The target is the protein with UniProt accession Q9LMT1: MLEKESDLTAMEKPNNKHAADSFSSEDLVSPVKKAKKSEEVSGGGEAVAAVGNREAEEDKPSFVSEEKKEFLVEADVAEDKGARHTMEDVWVVLPDASLDFPGTLRCAHFAIYDGHGGRLAAEFAKKHLHLNVLSAGLPRELLDVKVAKKAILEGFRKTDELLLQKSVSGGWQDGATAVCVWILDQKVFVANIGDAKAVLARSSTTNELGNHTEAGNPLKAIVLTREHKAIYPQERSRIQKSGGVISSNGRLQGRLEVSRAFGDRHFKKFGVSATPDIHAFELTERENFMILGCDGLWEVFGPSDAVGFVQKLLKEGLHVSTVSRRLVKEAVKERRCKDNCTAIVIVFKRV

The starting binder is a nanobody: QVQLVESGGGLVQAGGSLRLSCAASGSIFSSYAMGWYRQAPGKQRELVAAIYSKGSTRYGDFVKGRFTISRGNAKNTVYLQMNSLSVEDTAVYYCAAEVTVEDSELGFEYTEYYWGQGTQVTVSS

The predicted pose of the binder on its target:
């Protein structure tokens, strides 16, 4: 369960795109005759850090509009039970997630918790995780990536600790996977336990040779999360070292498919962990949007398929709320997803 | 490099059948989906069929039970059985795959689409 810390420093290598294009839509064609519409200007001198002992500034209402924001974050969620009797997915959409922890850094938070064995663990995580992360010292004034990752890690640990205590006293058997995003200023942090995914839609390096036929339209789908299932080598090793048995059906002790989750108290001694993978990256003009989804979404959408679907709707001028609803409707009604399906679309708009 | 090799196209009488196959080769860690698109002259490319990694399938509205997509014994091979063909099915049929490609950039994975060169299907009346 080791995490790499230096995730952001050398990500900007354009490269090795081999002839692939969109698979997702019958309307997405390789012939692009797109004119470009680059019109940004880099804003200068917008970062103003307050350093030192500025307690009076902590109390100041944030009525001051900072001219340093180079983008707006717009997001919405949609959900559907699919063919299931119950809805065990739970979500968070907080474009302003400061709560009682004011500061000058933009703070946004988005999450999907996919409950299993009931929704109690997912609801507990919704109520407590973000607050525990803030309380553990998520930066609110001066961005420090290592401090942010440490706060997120501690928030997960504390949330699971409290959930397990509640589970003992309440007789809960529930568990939940999580895919979580925090946006601090211009940095995005992605954390996950389990099999929900976060996907980033990112433009290719601009091809200045006027080859806008290839650089101007399709967005690259970057999978920001790694699934945690009992059968995967690293997870299997931890489980077996803890005395867990993975049955022929691929489940821990014949019961649990995921290897990381909140709750699942009877499986914690067998190596089920609430320790997240955590990755971070910088927002630039290349990051267009993110899609967070439970495994129901990804059973009927590949990442590039989903990115292409969302991109088409955004290019038609649809608001993110309509886009998220149409994505889930497509998954459930047209593609016949049988499981609970929840998706959050997070759009980065330049201003 | 991932390459897609289609086969099985050709000329067939209306009411007849064809079976297309597509094999993906190269460095593939996994596939999210494989499938078929078609493009008739003067028309936009449209989905014919897709099969996802866990076995769910999707068909274009015009297919309505006439075509069946399936995986072969090798994980990176798909077949399209086309029955009850009509003149409107005349098109170039392209294999497509969405695959996970290992990213040398700090552990992120990409998905990428790959397209075959296409195989002509012609249905005569």
């Amino acid at each position: 369960m080791l995490e790499k810390e230096s995730d952001l420093t050398a990500m900007e290598k354009p490269n090795n795109k081999h002839a692939a294009d969109s698979f997702s839509s019958e309307d997405l064609v390789s012939p692009v005759k797109k004119a470009k519409k680059s019109e940004e200007v880099s804003g200068g001198g917008e970062a103003v850090a307050a350093v030192g002992n500025r307690e009076a500034e902590e109390d100041k209402p944030s009525f001051v509009s900072e001219e340093k924001k180079e983008f707006l974050v717009e997001a919405d969620v949609a959900e559907d039970k699919g063919a299931r009797h119950t809805m065990e997915d739970v979500w968070v959409v907080l474009p302003d997630a400061s709560l009682d922890f004011p500061g000058t850094l933009r703070c946004a938070h988005f999450a999907i918790y996919d409950g299993h064995g009931g929704r109690l663990a997912a609801e507990f995580a919704k109520k407590h995780l973000h607050l525990n992360v803030l309380s553990a010292g998520l930066p609110r004034e001066l961005l420090d990536v290592k401090v942010a990752k440490k706060a997120i890690l501690e928030g997960f640990r504390k949330t699971d600790e409290l959930l397990l205590q509640k589970s003992v006293s309440g007789g809960w058997q529930d568990g939940a996977t999580a895919v979580c995003v925090w946006i601090l200023d211009q940095k995005v942090f992605v954390a996950n336990i389990g099999d929900a995914k976060a996907v980033l839609a990112r433009s290719s390096t601009t091809n200045e040779l006027g080859n806008h036929t290839e650089a101007g339209n399709p967005l690259k789908a970057i999978v920001l999360t790694r699934e945690h299932k009992a059968i995967y080598p690293q997870e299997r090793s931890r489980i077996q070292k803890s005395g867990g048995v993975i049955s022929s059906n691929g489940r821990l002790q014949g019961r649990l498919e995921v290897s990381r989750a909140f709750g699942d108290r009877h499986f914690k001694k067998f190596g089920v962990s609430a320790t997240p993978d955590i990755h971070a990256f910088e927002l630039t003009e290349r990051e267009n949007f993110m899609i967070l989804g439970c495994d129901g979404l990804w059973e009927v959408f590949g990442p590039s398929d989903a990115v292409g679907f969302v991109q088409k709707l955004l290019k038609e001028g649809l608001h993110v709320s309509t886009v998220s609803r149409r994505l889930v409707k497509e998954a459930v009604k047209e593609r016949r997803c049988k499981d609970n399906c929840t998706a959050i679309v997070i759009v980065f708009k330049r201003v | 490099q991932v390459q897609l090799v289609e086969s099985g196209g050709g000329l067939v009488q209306a009411g007849g059948s064809l079976r297309l196959s597509c094999a993906a080769s190269g460095s593939i860690f996994s596939s999210y989906a494989m499938g078929w698109y078609r493009q008739a002259p003067g028309k936009q490319r449209e989905l014919v069929a897709a099969i996802y990694s866990k076995g769910s399938t999707r068909y274009g509205d015009f297919v309505k039970g006439r075509f069946t997509i399936s995986r072969g014994n090798a994980k990176n091979t798909v077949y399209l059985q086309m029955n009850s063909l009509s003149v409107e099915d005349t098109a170039v049929y392209y294999c497509a795959a969405e695959v996970t490609v290992e990213d040398s950039e700090l552990g992120f994975e990409y998905t990428e689409y790959y397209w075959g060169q296409g195989t002509q299907v012609t249905v005569s009346s």

Residues are numbered sequentially along each chain, not by an antibody scheme. All structures and binding changes here are computed, not measured.

The site centres on a target strand, K220–V223, and the target stretch E299–D305. In the binder's CDR3, E109 and T111 form backbone hydrogen bonds with that strand, F108 and Y110 rest against target I222, and E98 hydrogen-bonds to target S304 and D305. From CDR2, Y52 lies on target V300 and F301. This design is the current lead as we begin.

Round 1 tries A97→W + E98→T in CDR3. A97 has no stable contact, while E98 sits against target G302–S304. The result is probably a worse binder, by prediction. The nanobody adopts another pose, with T98 against target L99 and D100 and W97 grazing L99. Losing the glutamate's hydrogen bonds may be responsible, but so may the tryptophan's bulk.

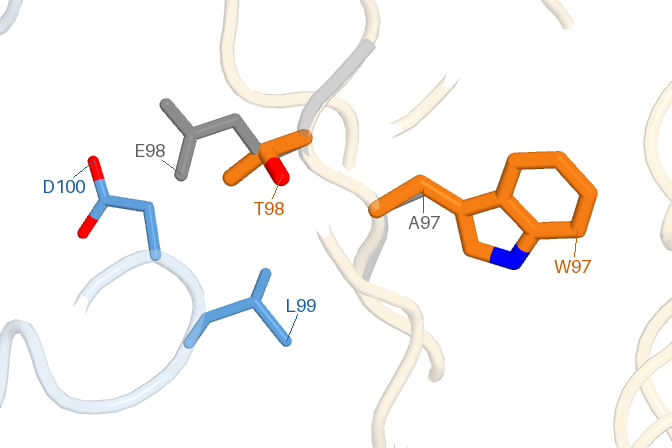
A97→W + E98→T with target L99 and D100; old side chains are gray, new ones orange and target residues blue. The close-ups each come from a single predicted structure, whose polar contacts are dashed; the text counts only contacts that most of the models share.

Round 2 tries V99→T + L106→I + E109→Y. V99 has no regular partner, L106 brushes target L8–A10, and E109 pairs with the backbone of target V223. The predicted verdict is neutral, so the lead stays. I106 now meets target P31 and I222, and Y109 trades the backbone bond for contact with target R226. Gains and losses may cancel.

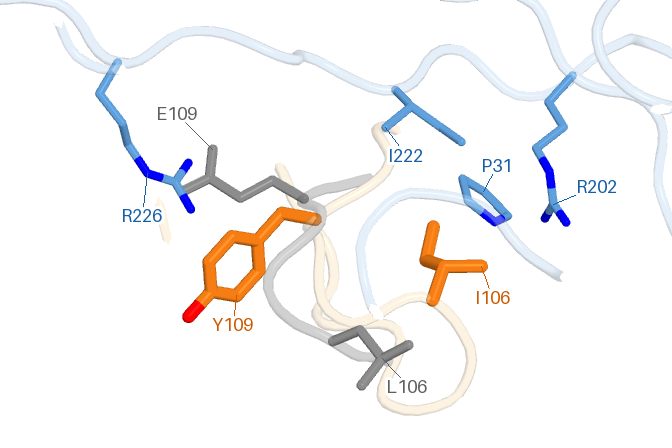
L106→I + E109→Y with target P31, R202, I222 and R226.

Round 3 tries R58→S + Y110→W. R58 in CDR2 lies against target R335 despite their shared positive charge, and Y110 covers target K220 and I222. The variant is expected to bind far less tightly than the current lead. It cannot be placed reliably on the target, so no contacts explain the loss, and neither substitution can be singled out.

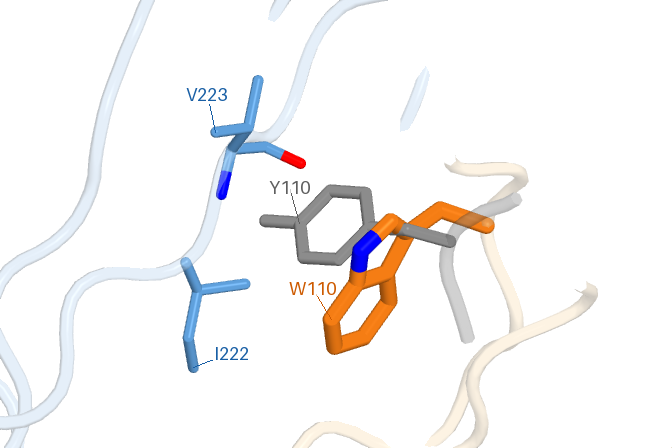
Y110→W with target I222 and V223.

Round 4 examines T100→E + L106→T + E109→T. T100 holds nothing consistently, L106 skims target L8–A10, and E109 bonds to target V223. Predicted binding is greatly enhanced, and all three substitutions are carried forward. T109 keeps the backbone bond, T106 lightly meets target R202 and I222, and E100 has no stable partner. In the shifted pose, the unchanged E105 forms salt bridges with target R202 and R286. That charge pairing plausibly explains the gain, though no single substitution can claim it.

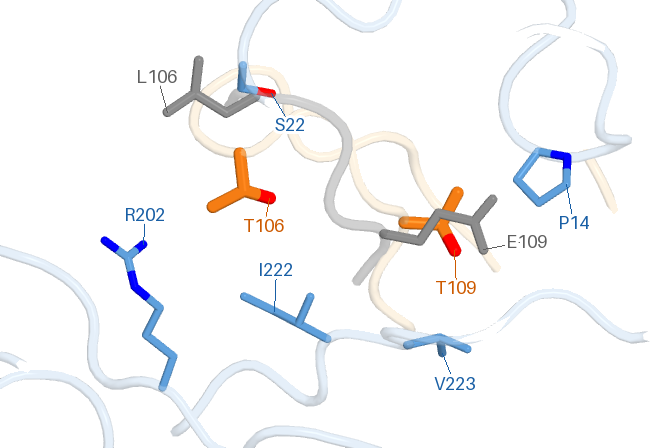
L106→T + E109→T with target R202, I222 and V223.

Round 5 tries V101→T + S104→E + T109→Y. Of the old residues, only T109 has a lasting contact, its backbone bond to target V223. Modelled engagement with the target intensifies, and this becomes the current lead. The pose changes, yet Y109 keeps that bond, while T101 and E104 find no firm partners. These contacts do not explain the gain, but they show how a backbone bond can survive very different side chains.

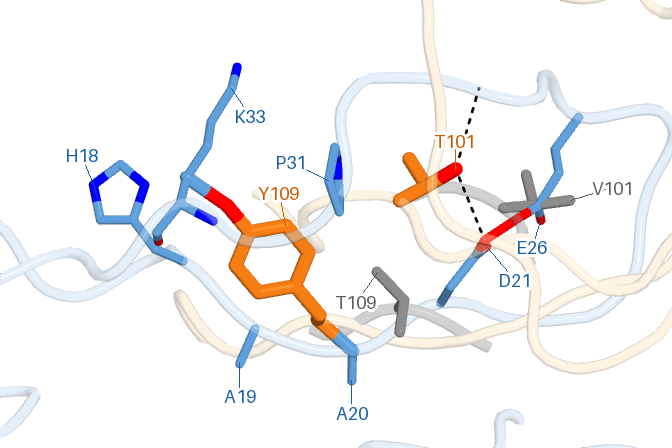
V101→T + T109→Y with target H18–D21, E26, P31 and K33.

Round 6 tries T106→R, replacing a threonine in light contact with target N16, R202 and I222. The computed binding verdict is that it worsens. In a different pose, R106 touches target S6 and comes close to target R202. Repulsion between the two arginines is a likely cause.

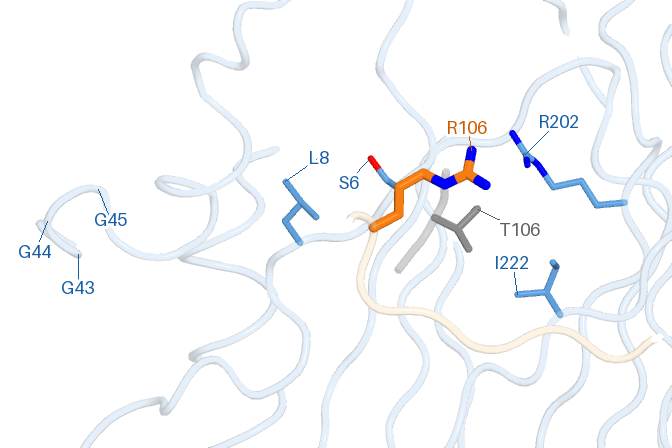
T106→R with target S6, R202 and I222.

Round 7 tries E104→S + T106→M. E104 has no steady partner, and T106 still grazes target N16, R202 and I222. The prediction marks this as a worse binder. The nanobody reorients, with M106 against target R202 and F281. A long side chain may fit poorly here even without a charge, although removing the acid at 104 could also matter.

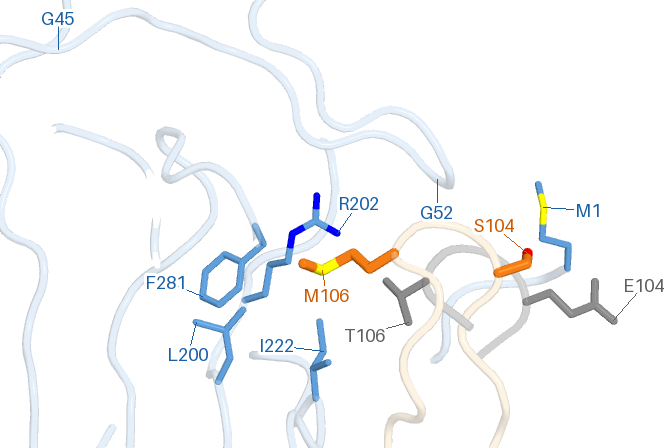
E104→S + T106→M with target R202, I222 and F281.

Round 8 tries S53→R at a CDR2 position with no stable target contact. The predicted verdict is a probable loss. In a changed pose, R53 forms a salt bridge with target E227 but also approaches target K197, whose positive charge may outweigh the benefit.

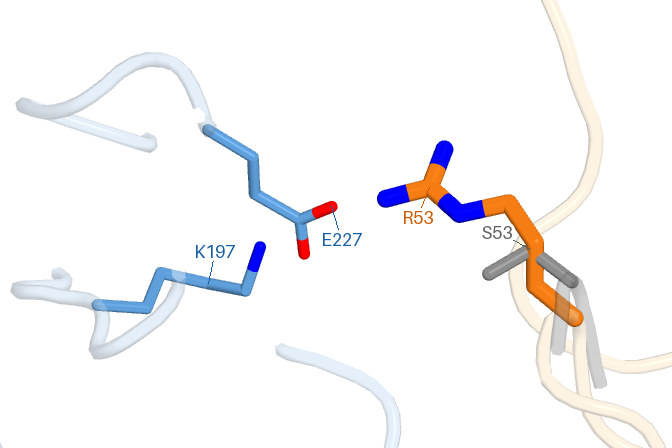
S53→R with target K197 and E227.

Round 9 tries F62→S, at a framework position that does not regularly touch the target. The variant is expected to bind about as well as the current lead, which stays. The pose differs, but S62 likewise finds no partner, consistent with a position outside the interface.

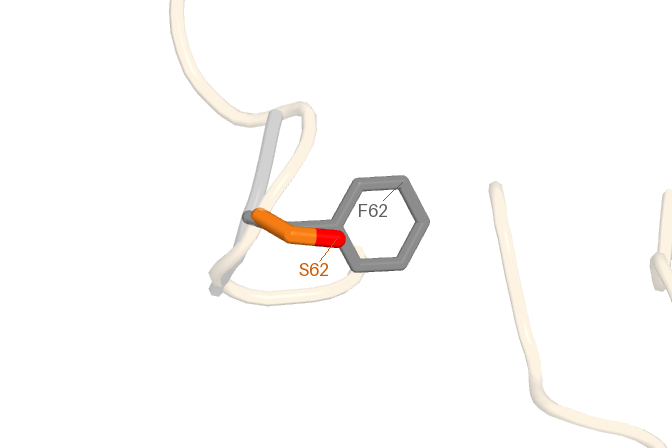
F62→S, with no target residue close enough to draw.

Round 10 examines F62→S + Y114→H, where neither old residue has a lasting target contact. Predicted binding is slightly enhanced, and both substitutions are kept. Neither new residue engages the target, but the pose shifts: F108 reaches target F23, while S56 loses its hydrogen bond to target E299. Since F62→S alone is neutral, H114 probably contributes indirectly, perhaps together with S62.

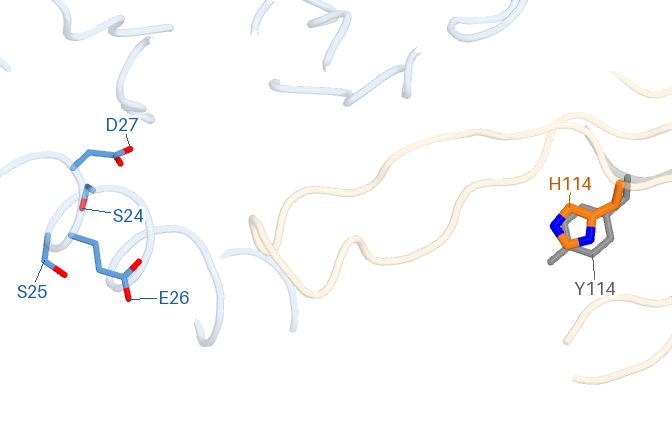
Y114→H with target S24–D27.

Round 11 tries S62→F + G107→N + H114→Y. G107 just reaches target A19, and the other two have no firm contacts. Modelled engagement with the target fades. N107 hydrogen-bonds to target S22, and E102 to target H18, so added contacts need not mean improvement. The loop may miss glycine's flexibility, but the variant also undoes the previous round's substitutions.

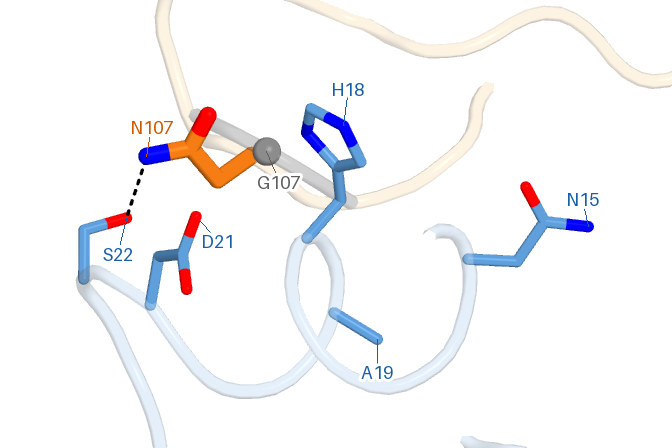
G107→N with target H18, A19 and S22.

Round 12 tries F29→S + G60→A, in CDR1 and the framework respectively, neither in steady contact with the target. Computed binding holds steady, and the lead is unchanged. The new residues also lack partners. F108 loses target F23, which suggests that this contact is dispensable.

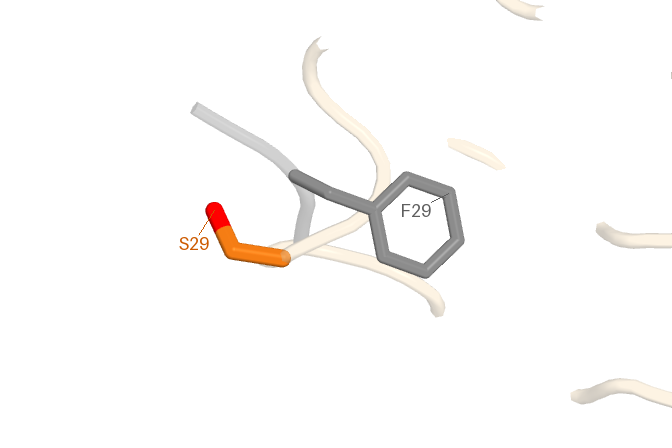
F29→S, with no target residue near enough to show.

Round 13 tries Y109→F, removing the hydroxyl from the residue paired with target V223. This is predicted to be a neutral change, and Y109 stays. F109 keeps the backbone bond and adds contact with target L8, so the hydroxyl appears unnecessary.

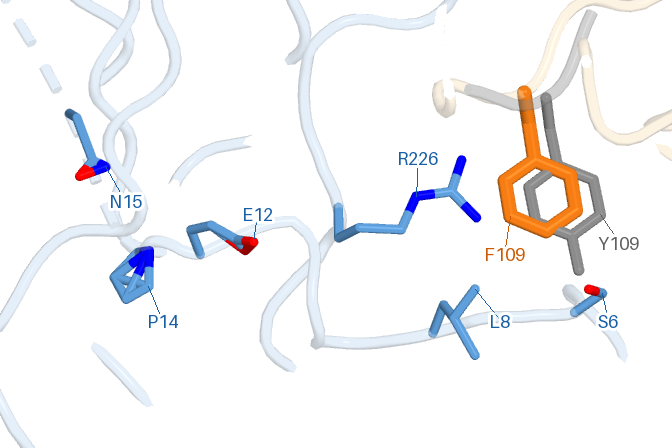
Y109→F with target S6, L8 and R226.

Round 14 tries S62→F + T106→Q + H114→Y. In the current lead, T106 nestles against target F23 and R202, while S62 and H114 have no stable partners. The predicted verdict is a loss. Q106 hydrogen-bonds to target M1, V41 and S42, and Y114 meets target T9 and M11. Meanwhile, the salt bridges from D103 to target K220 and from E105 to target R202 disappear. That trade may explain the decline, though the glutamine's effect cannot be separated from the two reversions.

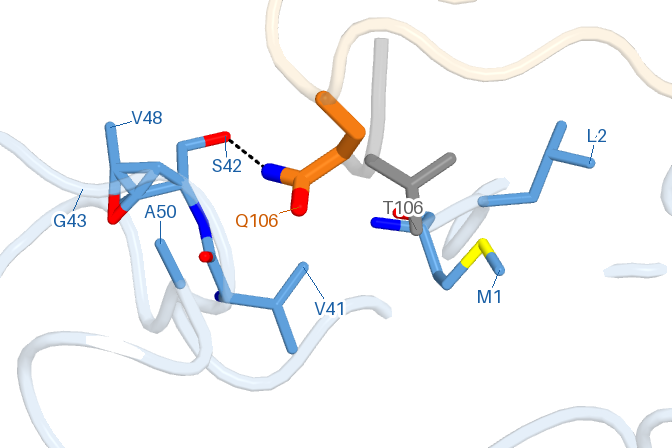
T106→Q with target M1, V41 and S42.

The best design is the lead from round 10, predicted to bind far better than the start. It carries F62→S + T100→E + V101→T + S104→E + L106→T + E109→Y + Y114→H.

Its sequence is: QVQLVESGGGLVQAGGSLRLSCAASGSIFSSYAMGWYRQAPGKQRELVAAIYSKGSTRYGDSVKGRFTISRGNAKNTVYLQMNSLSVEDTAVYYCAAEVETEDEETGFYYTEYHWGQGTQVTVSS

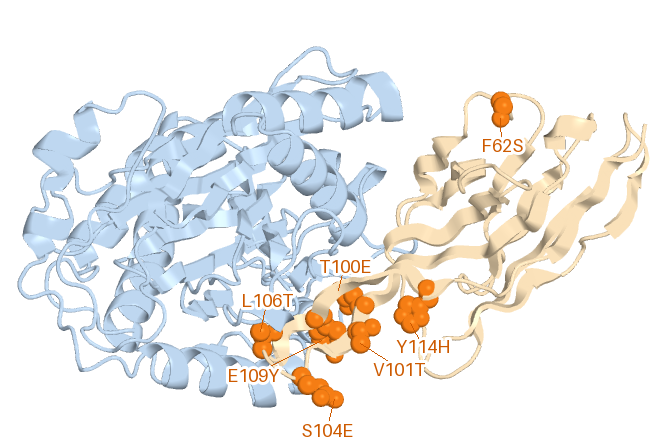
The final complex, with the target pale blue, the binder pale orange and side chains that differ from the start as orange spheres.

The predictions favor an acidic CDR3 facing the target's basic residues: E100 with target R226, D103 with target K220, and E105 with target R202 and R286. Binder positions 109 and 111 pair with the target strand through their backbones, and 109 accepts either tyrosine or phenylalanine. Aromatic rings at 108 and 110 cover target I222, while E98 and T111 hydrogen-bond to target S304. In CDR2, Y52 rests on target E299–F301, and the basic K54 pairs with target D195 and D295.

At binder position 106, the predictions favor a small threonine over arginine, and methionine and glutamine appear only in combinations that lose ground. They argue against new positive charge beside target R202, and probably beside target K197. They also suggest caution in changing binder positions 97 and 98, or 58 and 110, although these were altered only in pairs.